Biochemist: The target is the large ribosomal subunit protein uL29 from Saprospira, and the binder is a nanobody. Residues in both are numbered sequentially along the chains shown.
Target sequence: MDKIKATSMTDEQLREALEQAETALHEMVYQHNVSALARPSDLKLARKNIARIKTELRARELKQLEEAGDLKRDRIRARRKKK
Starting nanobody sequence: QVQLVESGGGLVQVGGSLRLSCVVSGSISSSYIIGWYRQAPGKRREMVADIYDYFGDKYAGSVKGRFTISRDNAKKTSYLQMNNVKPEDTGVYYCRLWSRSSYWGQGTQVTVSS

This is the structural model for those sequences.
């Protein structure tokens, strides 16, 4: 499993990639528990990729909230300019 | 609902090449993992290669550098190119599709002869 480049992906691509990575991790954990066939490096990379995707999605969510807050502040500043 | 049909198996000489195909039919999600597995007589089924939409390819160590997995999403087909085959590559090769559920093909026999 390769390292994901989350910043270049759309929100839909990130959600698809997250589902895929979580499916792959679940499979690797199951195989490790029943047959010890999963390599530790594959487990670690899958977990890192999941974290990368979640961090990027969260960063995009926070940016949307910040932009909404900026719009509220802009309306307050517009009212103050009547001064 | 989902069916996987493997083809391209057969007899191949040591050092030779063979290309397996897996055609996916039916309704599937837009995001899935597809891979190839194999089982030799008296052994457990083992992963050969997996391909992801966003994470590249993964290979078993025993086939890395000799086998190449690919997919053609327009044709809903996965390919396994087997180069420089060895006697230990003999077995039944299965296509697998993994989404929320796991689907398997019926297998195609590959026999490596000297």
């Amino acid at each position: 499993m390769d390292k994901i480049k989350a910043t270049s992906m759309t929100d839909e691509q990130l959600r698809e990639a997250l589902e895929q990575a979580e499916t792959a991790l679940h499979e690797m954990v199951y195989q490790h528990n029943v047959s010890a066939l999963a390599r530790p490096s594959d487990l670690k990379l899958a977990r890192k990729n999941i974290a990368r995707i979640k961090t990027e999605l969260r960063a995009r969510e926070l940016k949307q909230l910040e932009e909404a807050g900026d719009l509220k502040r802009d309306r307050i500043r517009a009212r103050r300019k009547k001064k | 609902q989902v069916q996987l049909v493997e083809s391209g198996g057969g007899l191949v000489q040591v050092g030779g090449s063979l290309r397996l195909s897996c055609v996916v039919s039916g309704s599937i999600s837009s995001s899935y993992i597809i891979g190839w597995y194999r089982q030799a007589p008296g052994k457990r089924r083992e992963m050969v290669a997996d391909i992801y939409d966003y994470f590249g390819d993964k290979y078993a160590g025993s086939v890395k550098g000799r086998f190449t997995i690919s997919r053609d999403n327009a044709k809903k087909t996965s390919y396994l190119q087997m180069n420089n085959v060895k006697p230990e590559d003999t077995g039944v090769y299965y296509c697998r599709l993994w989404s929320r559920s796991s689907y398997w093909g019926q297998g195609t026999q590959v026999t490596v002869s000297s």
Structures and effects alike come from a computational prediction model, not from measurement, and may not reflect real binding. The starting design is the first parent. In CDR2, its Tyr54 packs on the target's Met9, Gln13, Glu16 and Ala17 and hydrogen-bonds to Glu16. What does Tyr54Phe do?

Structural biologist: It is predicted to leave binding about unchanged, so the parent stays. Phe54 keeps all four packing contacts and loses only the hydrogen bond, while the binder's Trp98 gains packing on Ala24. The hydroxyl is probably dispensable here.

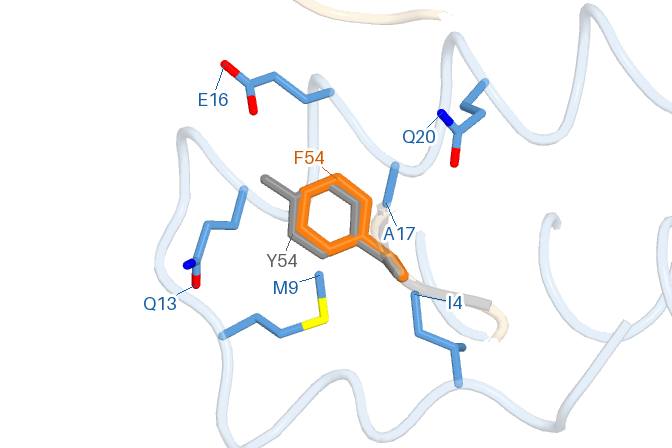
Close-up of Tyr54Phe, with the old side chain in gray, the new one in orange and the target's Ile4, Met9, Gln13, Glu16, Ala17 and Gln20 in blue. Throughout, dashed lines are the polar contacts of just the one model drawn; some don't hold up in repeat predictions, and the text doesn't count them.

Biochemist: Nearby in CDR2, Tyr52 packs on the target's Met1, Gln20 and Ala24. What about Tyr52Asp?

Structural biologist: This mutant is a poorer predicted binder, and Tyr52 is kept. The model no longer settles on a confident placement, so no new contacts can be read. A likely reason is that a small, charged side chain cannot replace the packing of an aromatic ring.

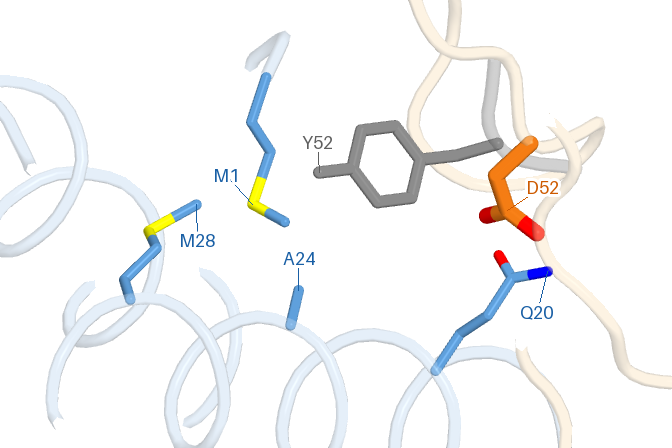
Close-up of Tyr52Asp laid onto the parent's pose, with the target's Met1, Gln20, Ala24 and Met28.

Biochemist: Asp57, at the far end of CDR2, only grazes the target's Asp2. How does Asp57Thr fare?

Structural biologist: It is predicted to strengthen binding, and Thr57 is carried into the new parent. The direct contacts stay slight: Thr57 just reaches Met1. Elsewhere, Ser31 loses its hydrogen bond to the backbone of Glu16. Removing a negative charge close to Asp2 may be what helps, though the contacts alone don't settle it.

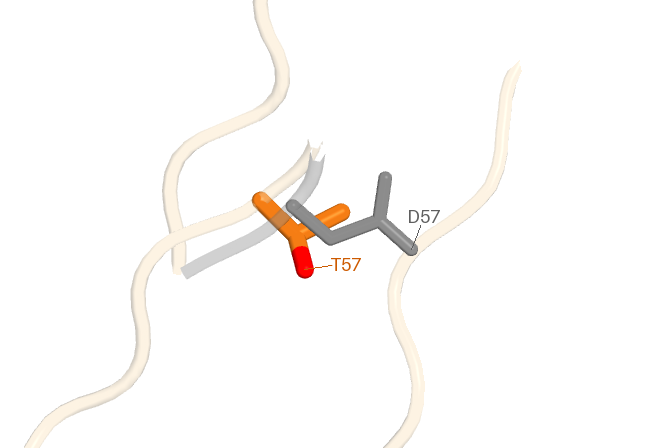
Close-up of Asp57Thr, where no target residue is close enough to be drawn.

Biochemist: Back at Tyr54, which still packs on Met9, Gln13, Glu16 and Ala17 and bonds to Glu16, the replacement is Tyr54Thr.

Structural biologist: That is expected to hurt binding badly, so Tyr54 remains. The complex loses its confident pose. Threonine keeps a hydroxyl but has no ring, which suggests that the ring matters more at this position.

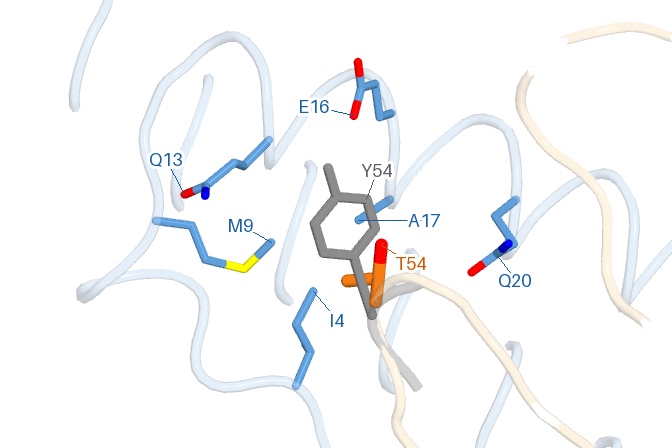
Close-up of Tyr54Thr, with the target's Ile4, Met9, Gln13, Glu16, Ala17 and Gln20.

Biochemist: Then Tyr52Asn. In this parent, Tyr52 packs on Met1 and Ala24.

Structural biologist: The replacement is predicted to weaken binding and is not kept. Again the model offers no reliable placement. Asparagine is neutral, so the trouble at this position is not just aspartate's charge; the missing aromatic bulk is the likelier cause.

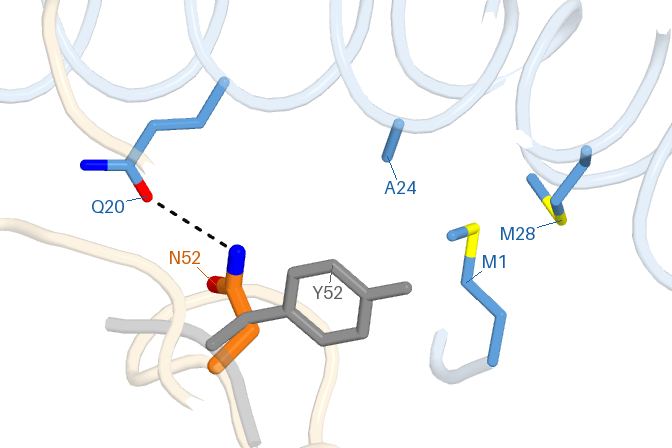
Close-up of Tyr52Asn, with the target's Met1, Gln20, Ala24 and Met28.

Biochemist: And Tyr52Arg, a long side chain in place of the same Met1 and Ala24 contacts?

Structural biologist: A much poorer predicted binder, so the parent is unchanged. No dependable pose emerges here either. Arginine has length, but its positive charge probably suits Met1 and Ala24 less well than a tyrosine ring does.

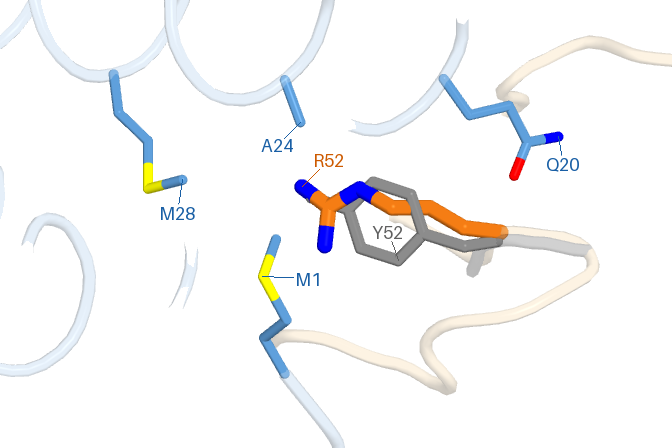
Close-up of Tyr52Arg, with the target's Met1, Gln20, Ala24 and Met28.

Biochemist: Thr57, now part of the parent, makes only a marginal contact with Met1. What does Thr57Ser change?

Structural biologist: Almost nothing: predicted binding is about the same, and Thr57 stays. Ser57 has no steady contact with the target. Both residues are small and neutral, which fits the idea that losing the aspartate's charge matters more than which small side chain replaces it.

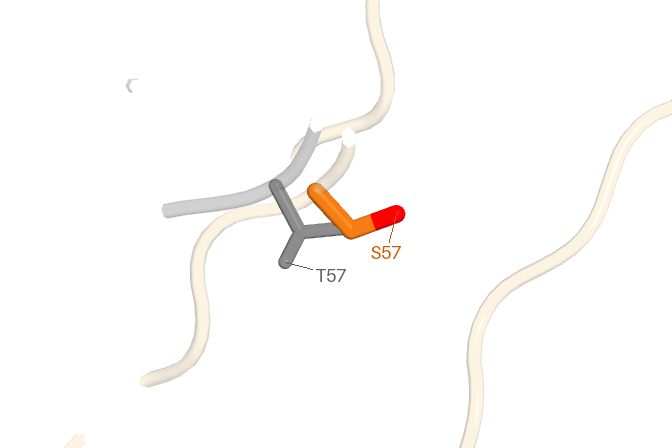
Close-up of Thr57Ser, where no target residue is close enough to be drawn.

Biochemist: Tyr54Leu puts a greasy but non-aromatic side chain where tyrosine packs on Met9, Gln13, Glu16 and Ala17 and bonds to Glu16.

Structural biologist: It is expected to hurt binding severely, and Tyr54 is retained. The predicted pose is not confident. Since phenylalanine is tolerated here and leucine is not, hydrophobicity alone seems insufficient; an aromatic ring appears to be needed.

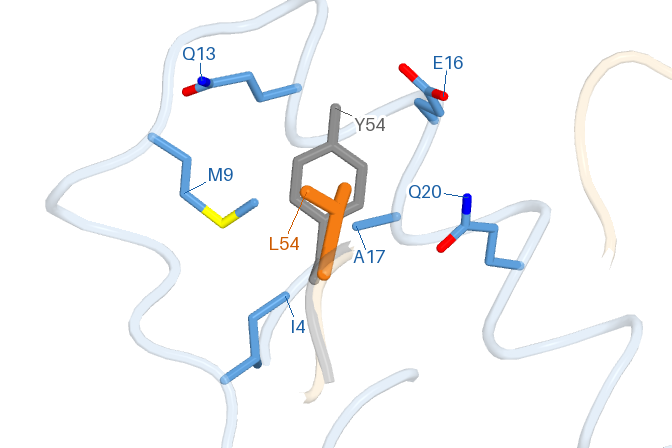
Close-up of Tyr54Leu, with the target's Ile4, Met9, Gln13, Glu16, Ala17 and Gln20.

Biochemist: Moving to CDR1, Ser31 packs on the target's Glu16 and hydrogen-bonds to Gln20. Consider Ser31Pro.

Structural biologist: This mutant is a better predicted binder and becomes the parent. Pro31 gives up the side-chain hydrogen bond but packs on Glu16, Glu19 and Gln20, and the backbone of Tyr54 gains a hydrogen bond to Gln20. The broader packing probably outweighs the lost polar contact.

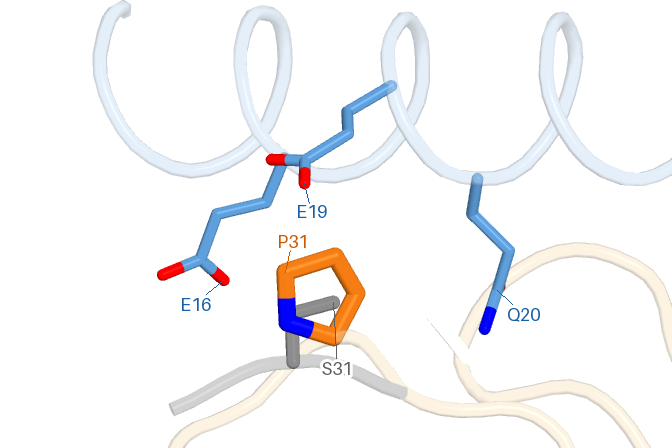
Close-up of Ser31Pro, with the target's Glu16, Glu19 and Gln20.

Biochemist: Also in CDR1, Ile33 packs on Gln20 and Ala24. What follows from Ile33Ser?

Structural biologist: Weaker predicted binding, so Ile33 stays. Ser33 forms a hydrogen bond to Gln20, but the packing is gone, and Asp53 loses its own side-chain hydrogen bond to Gln20. One new polar contact probably doesn't repay the lost hydrophobic surface.

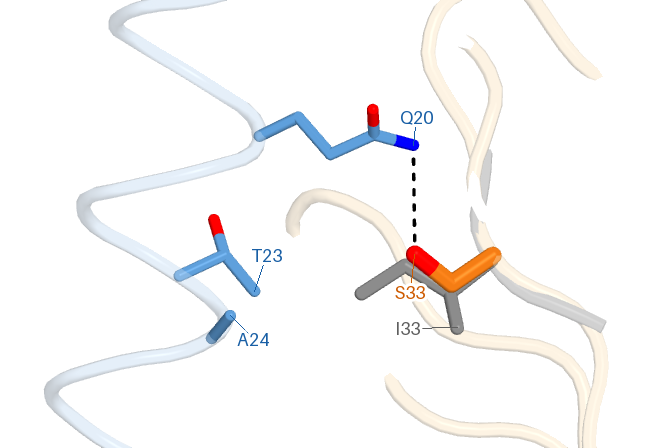
Close-up of Ile33Ser, with the target's Gln20, Thr23 and Ala24.

Biochemist: In CDR3, Arg100 makes only slight contact with the target's Glu19. Does Arg100Ile matter?

Structural biologist: Predicted binding hardly moves, and Arg100 is kept. Ile100 touches Glu19 just as lightly. With so little contact before or after, there is little for the replacement to gain or lose.

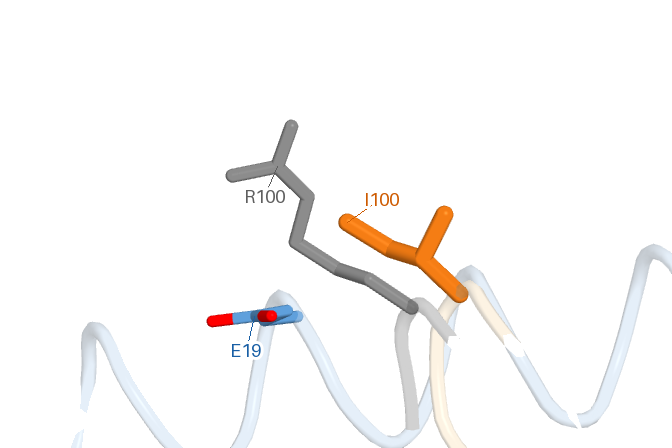
Close-up of Arg100Ile, with the target's Glu19.

Biochemist: Tyr52 packs on Met1, Gln20 and Ala24 in this parent. Now it is Tyr52Ser.

Structural biologist: The replacement is expected to hurt, and it is dropped. This time the contacts can be read: Ser52 still packs on Gln20 but no longer on Met1 or Ala24, and Pro31 loses its packing on Glu19. Serine is probably too small to cover what tyrosine covers.

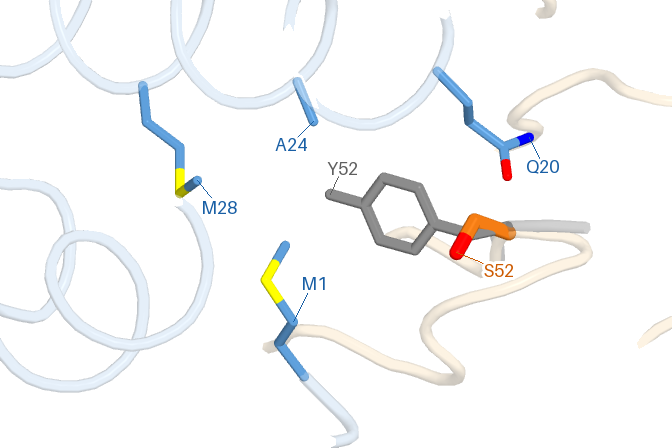
Close-up of Tyr52Ser, with the target's Met1, Gln20, Ala24 and Met28.

Biochemist: With Ile33 again packing on Gln20 and Ala24, what of Ile33Arg, given the acidic residues on this target?

Structural biologist: It is predicted to weaken binding, so the parent holds. Arg33 does find a salt bridge with Glu27, but it loses isoleucine's packing, and Asp53 again loses its side-chain hydrogen bond to Gln20. As with serine, a polar gain seems not to make up for the hydrophobic loss.

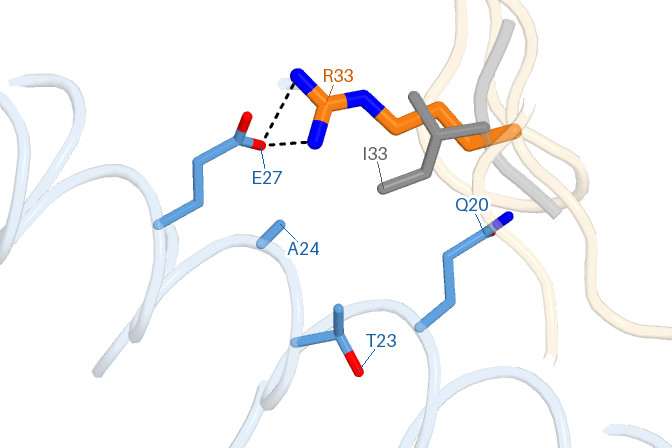
Close-up of Ile33Arg, with the target's Gln20, Thr23, Ala24 and Glu27.

Biochemist: Lys58, in CDR2, has a salt bridge with the target's Asp42 in the starting design, but in the current parent it only packs on Met28. And Lys58Arg?

Structural biologist: That is predicted to strengthen binding, and Arg58 joins the parent. It packs on both Met28 and Asp42 and forms a salt bridge with Asp42. The positive charge is the same, so arginine's larger side chain may simply hold both neighbors better.

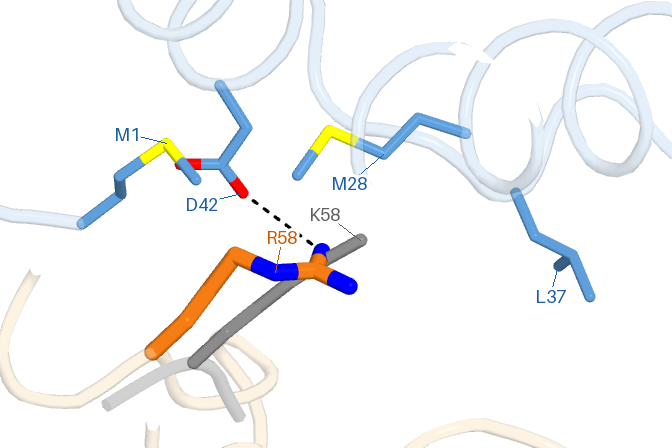
Close-up of Lys58Arg, with the target's Met1, Met28, Leu37 and Asp42.

Biochemist: Gly56, between Phe55 and Thr57, barely reaches Asp2. The replacement is Gly56Pro.

Structural biologist: A far poorer predicted binder, so Gly56 remains. The model finds no confident pose. Glycine's slight contact doesn't explain so large a loss; proline's rigidity may disturb the loop, but that is only an inference.

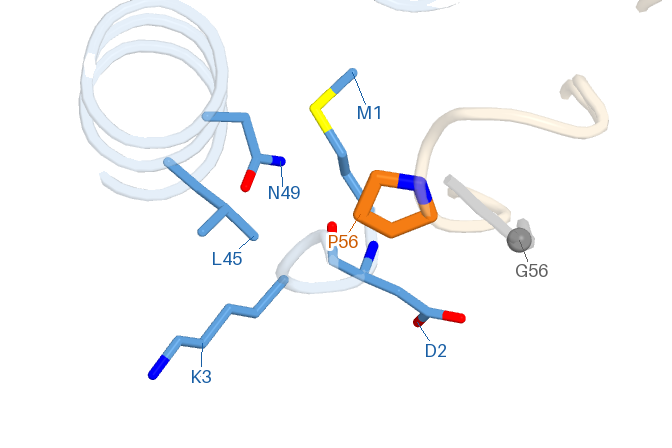
Close-up of Gly56Pro laid onto the parent's pose, with the target's Met1, Asp2, Lys3, Leu45 and Asn49.

Biochemist: Phe55 has the widest reach in CDR2. It packs on Met1, Ile4, Ala17, Gln20, Ala21, Asn49 and Ile53, and its backbone hydrogen-bonds with the backbone of Asp2. What does Phe55Asn do?

Structural biologist: It is expected to hurt binding greatly, and Phe55 is kept. No trustworthy placement survives. A small polar side chain is probably a poor match for so many hydrophobic neighbors.

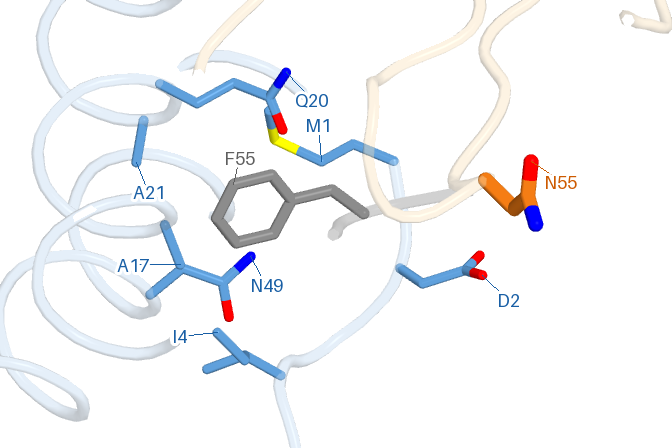
Close-up of Phe55Asn laid onto the parent's pose, with the target's Met1, Asp2, Ile4, Ala17, Gln20, Ala21 and Asn49.

Biochemist: In CDR3, Trp98 has only light contact with the target's Thr23 and Glu27. How about Trp98Leu?

Structural biologist: It is a better predicted binder, and Leu98 enters the parent. Leu98 packs properly on Thr23 and Glu27, and Ile33 adds packing on Thr23. One less welcome change is that the binder's Lys64 now lies near the target's Arg39, a like charge. Leucine's smaller size may let it fit here more closely than tryptophan.

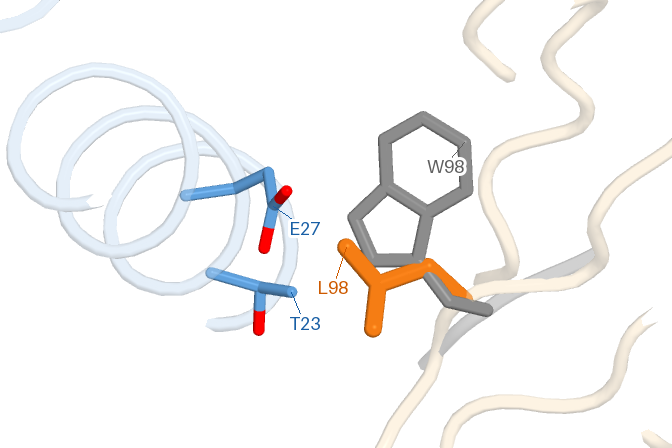
Close-up of Trp98Leu, with the target's Thr23 and Glu27.

Biochemist: Tyr52Asn returns, now in a parent carrying Pro31, Thr57, Arg58 and Leu98. Tyr52 packs on Met1, Gln20 and Ala24.

Structural biologist: Predicted binding falls sharply, a larger drop than in the earlier parent, and Tyr52 stays. The pose is once more unreliable. The likely reason still holds, that asparagine lacks the ring, but the contacts don't show why the loss is greater now.

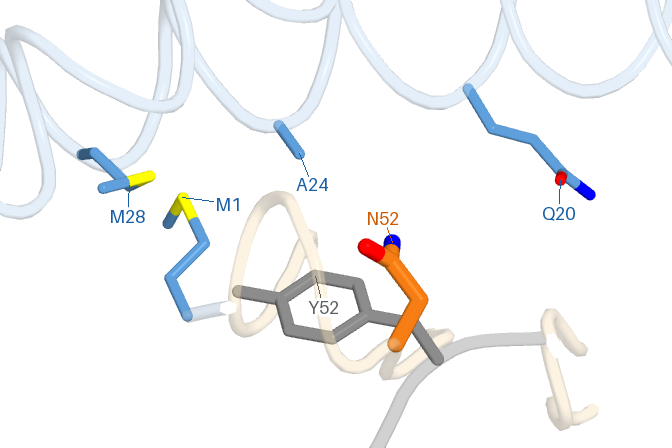
Close-up of Tyr52Asn in the later parent, with the target's Met1, Gln20, Ala24 and Met28.

Biochemist: Last at Phe55, with its seven packing partners and its backbone bond to Asp2, comes Phe55Val.

Structural biologist: It is predicted to weaken binding, though less drastically than asparagine, and is not adopted. Val55 keeps the backbone bond and the packing on Met1 and Ile4, but loses the other five partners. Ile33 also loses Thr23, and the backbone of Tyr54 loses its bond to Gln20. Valine is hydrophobic but probably too small.

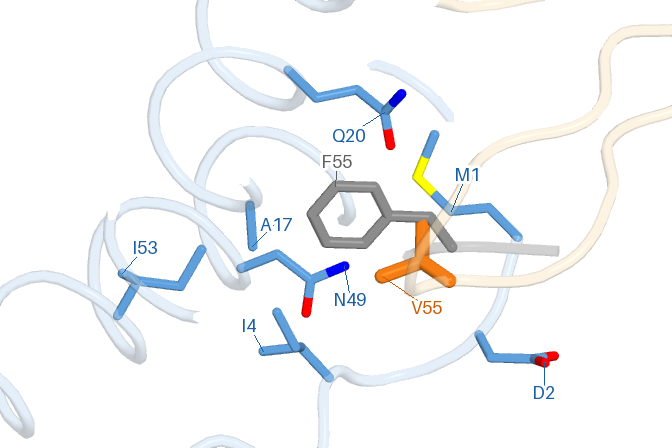
Close-up of Phe55Val, with the target's Met1, Asp2, Ile4, Ala17, Gln20, Asn49 and Ile53.

Biochemist: Which design stands as the overall best?

Structural biologist: The parent with Ser31Pro, Asp57Thr, Lys58Arg and Trp98Leu, predicted to bind far better than the starting design.
Final nanobody sequence: QVQLVESGGGLVQVGGSLRLSCVVSGSISSPYIIGWYRQAPGKRREMVADIYDYFGTRYAGSVKGRFTISRDNAKKTSYLQMNNVKPEDTGVYYCRLLSRSSYWGQGTQVTVSS

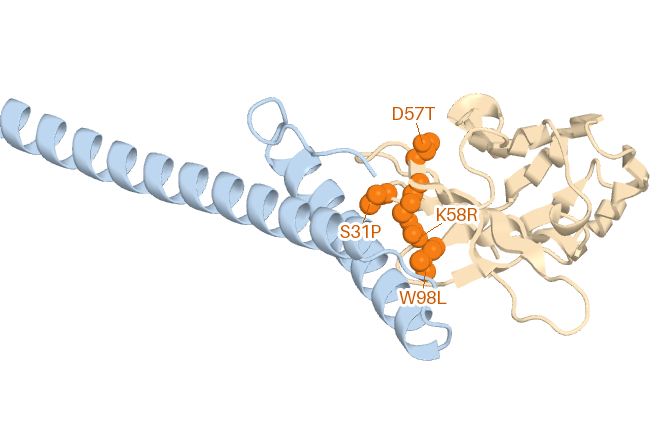
The whole final complex, with the target in pale blue, the binder in pale orange and the side chains that differ from the start as orange spheres.

Biochemist: So what does this target want from a binder?

Structural biologist: The predictions favor a mostly hydrophobic CDR2 and CDR1 surface, edged with positive charge. Position 54 wants an aromatic ring, with or without the hydroxyl. Position 52 favors tyrosine over every small or charged replacement tried; other aromatics are untested. Position 55 wants phenylalanine's bulk against Met1, Ile4, Ala17 and Ile53. Position 33 favors isoleucine, even over residues that gain a hydrogen bond or salt bridge.

Around that core, proline at 31 and leucine at 98 pack better than the residues they replace. Position 57 favors a small neutral side chain over aspartate, and position 58 favors arginine, facing Asp42. In the final model, Arg96 and Arg100 form salt bridges with Glu27 and Glu19, but Arg96 is never varied, and isoleucine at 100 makes little difference in an earlier parent.

What to avoid is trading the hydrophobic contacts at 33, 52 or 55 for polar ones, placing negative charge near Asp2, or putting proline at 56. The nearness of Lys64 to Arg39 also looks unfavorable, though no replacement tests it.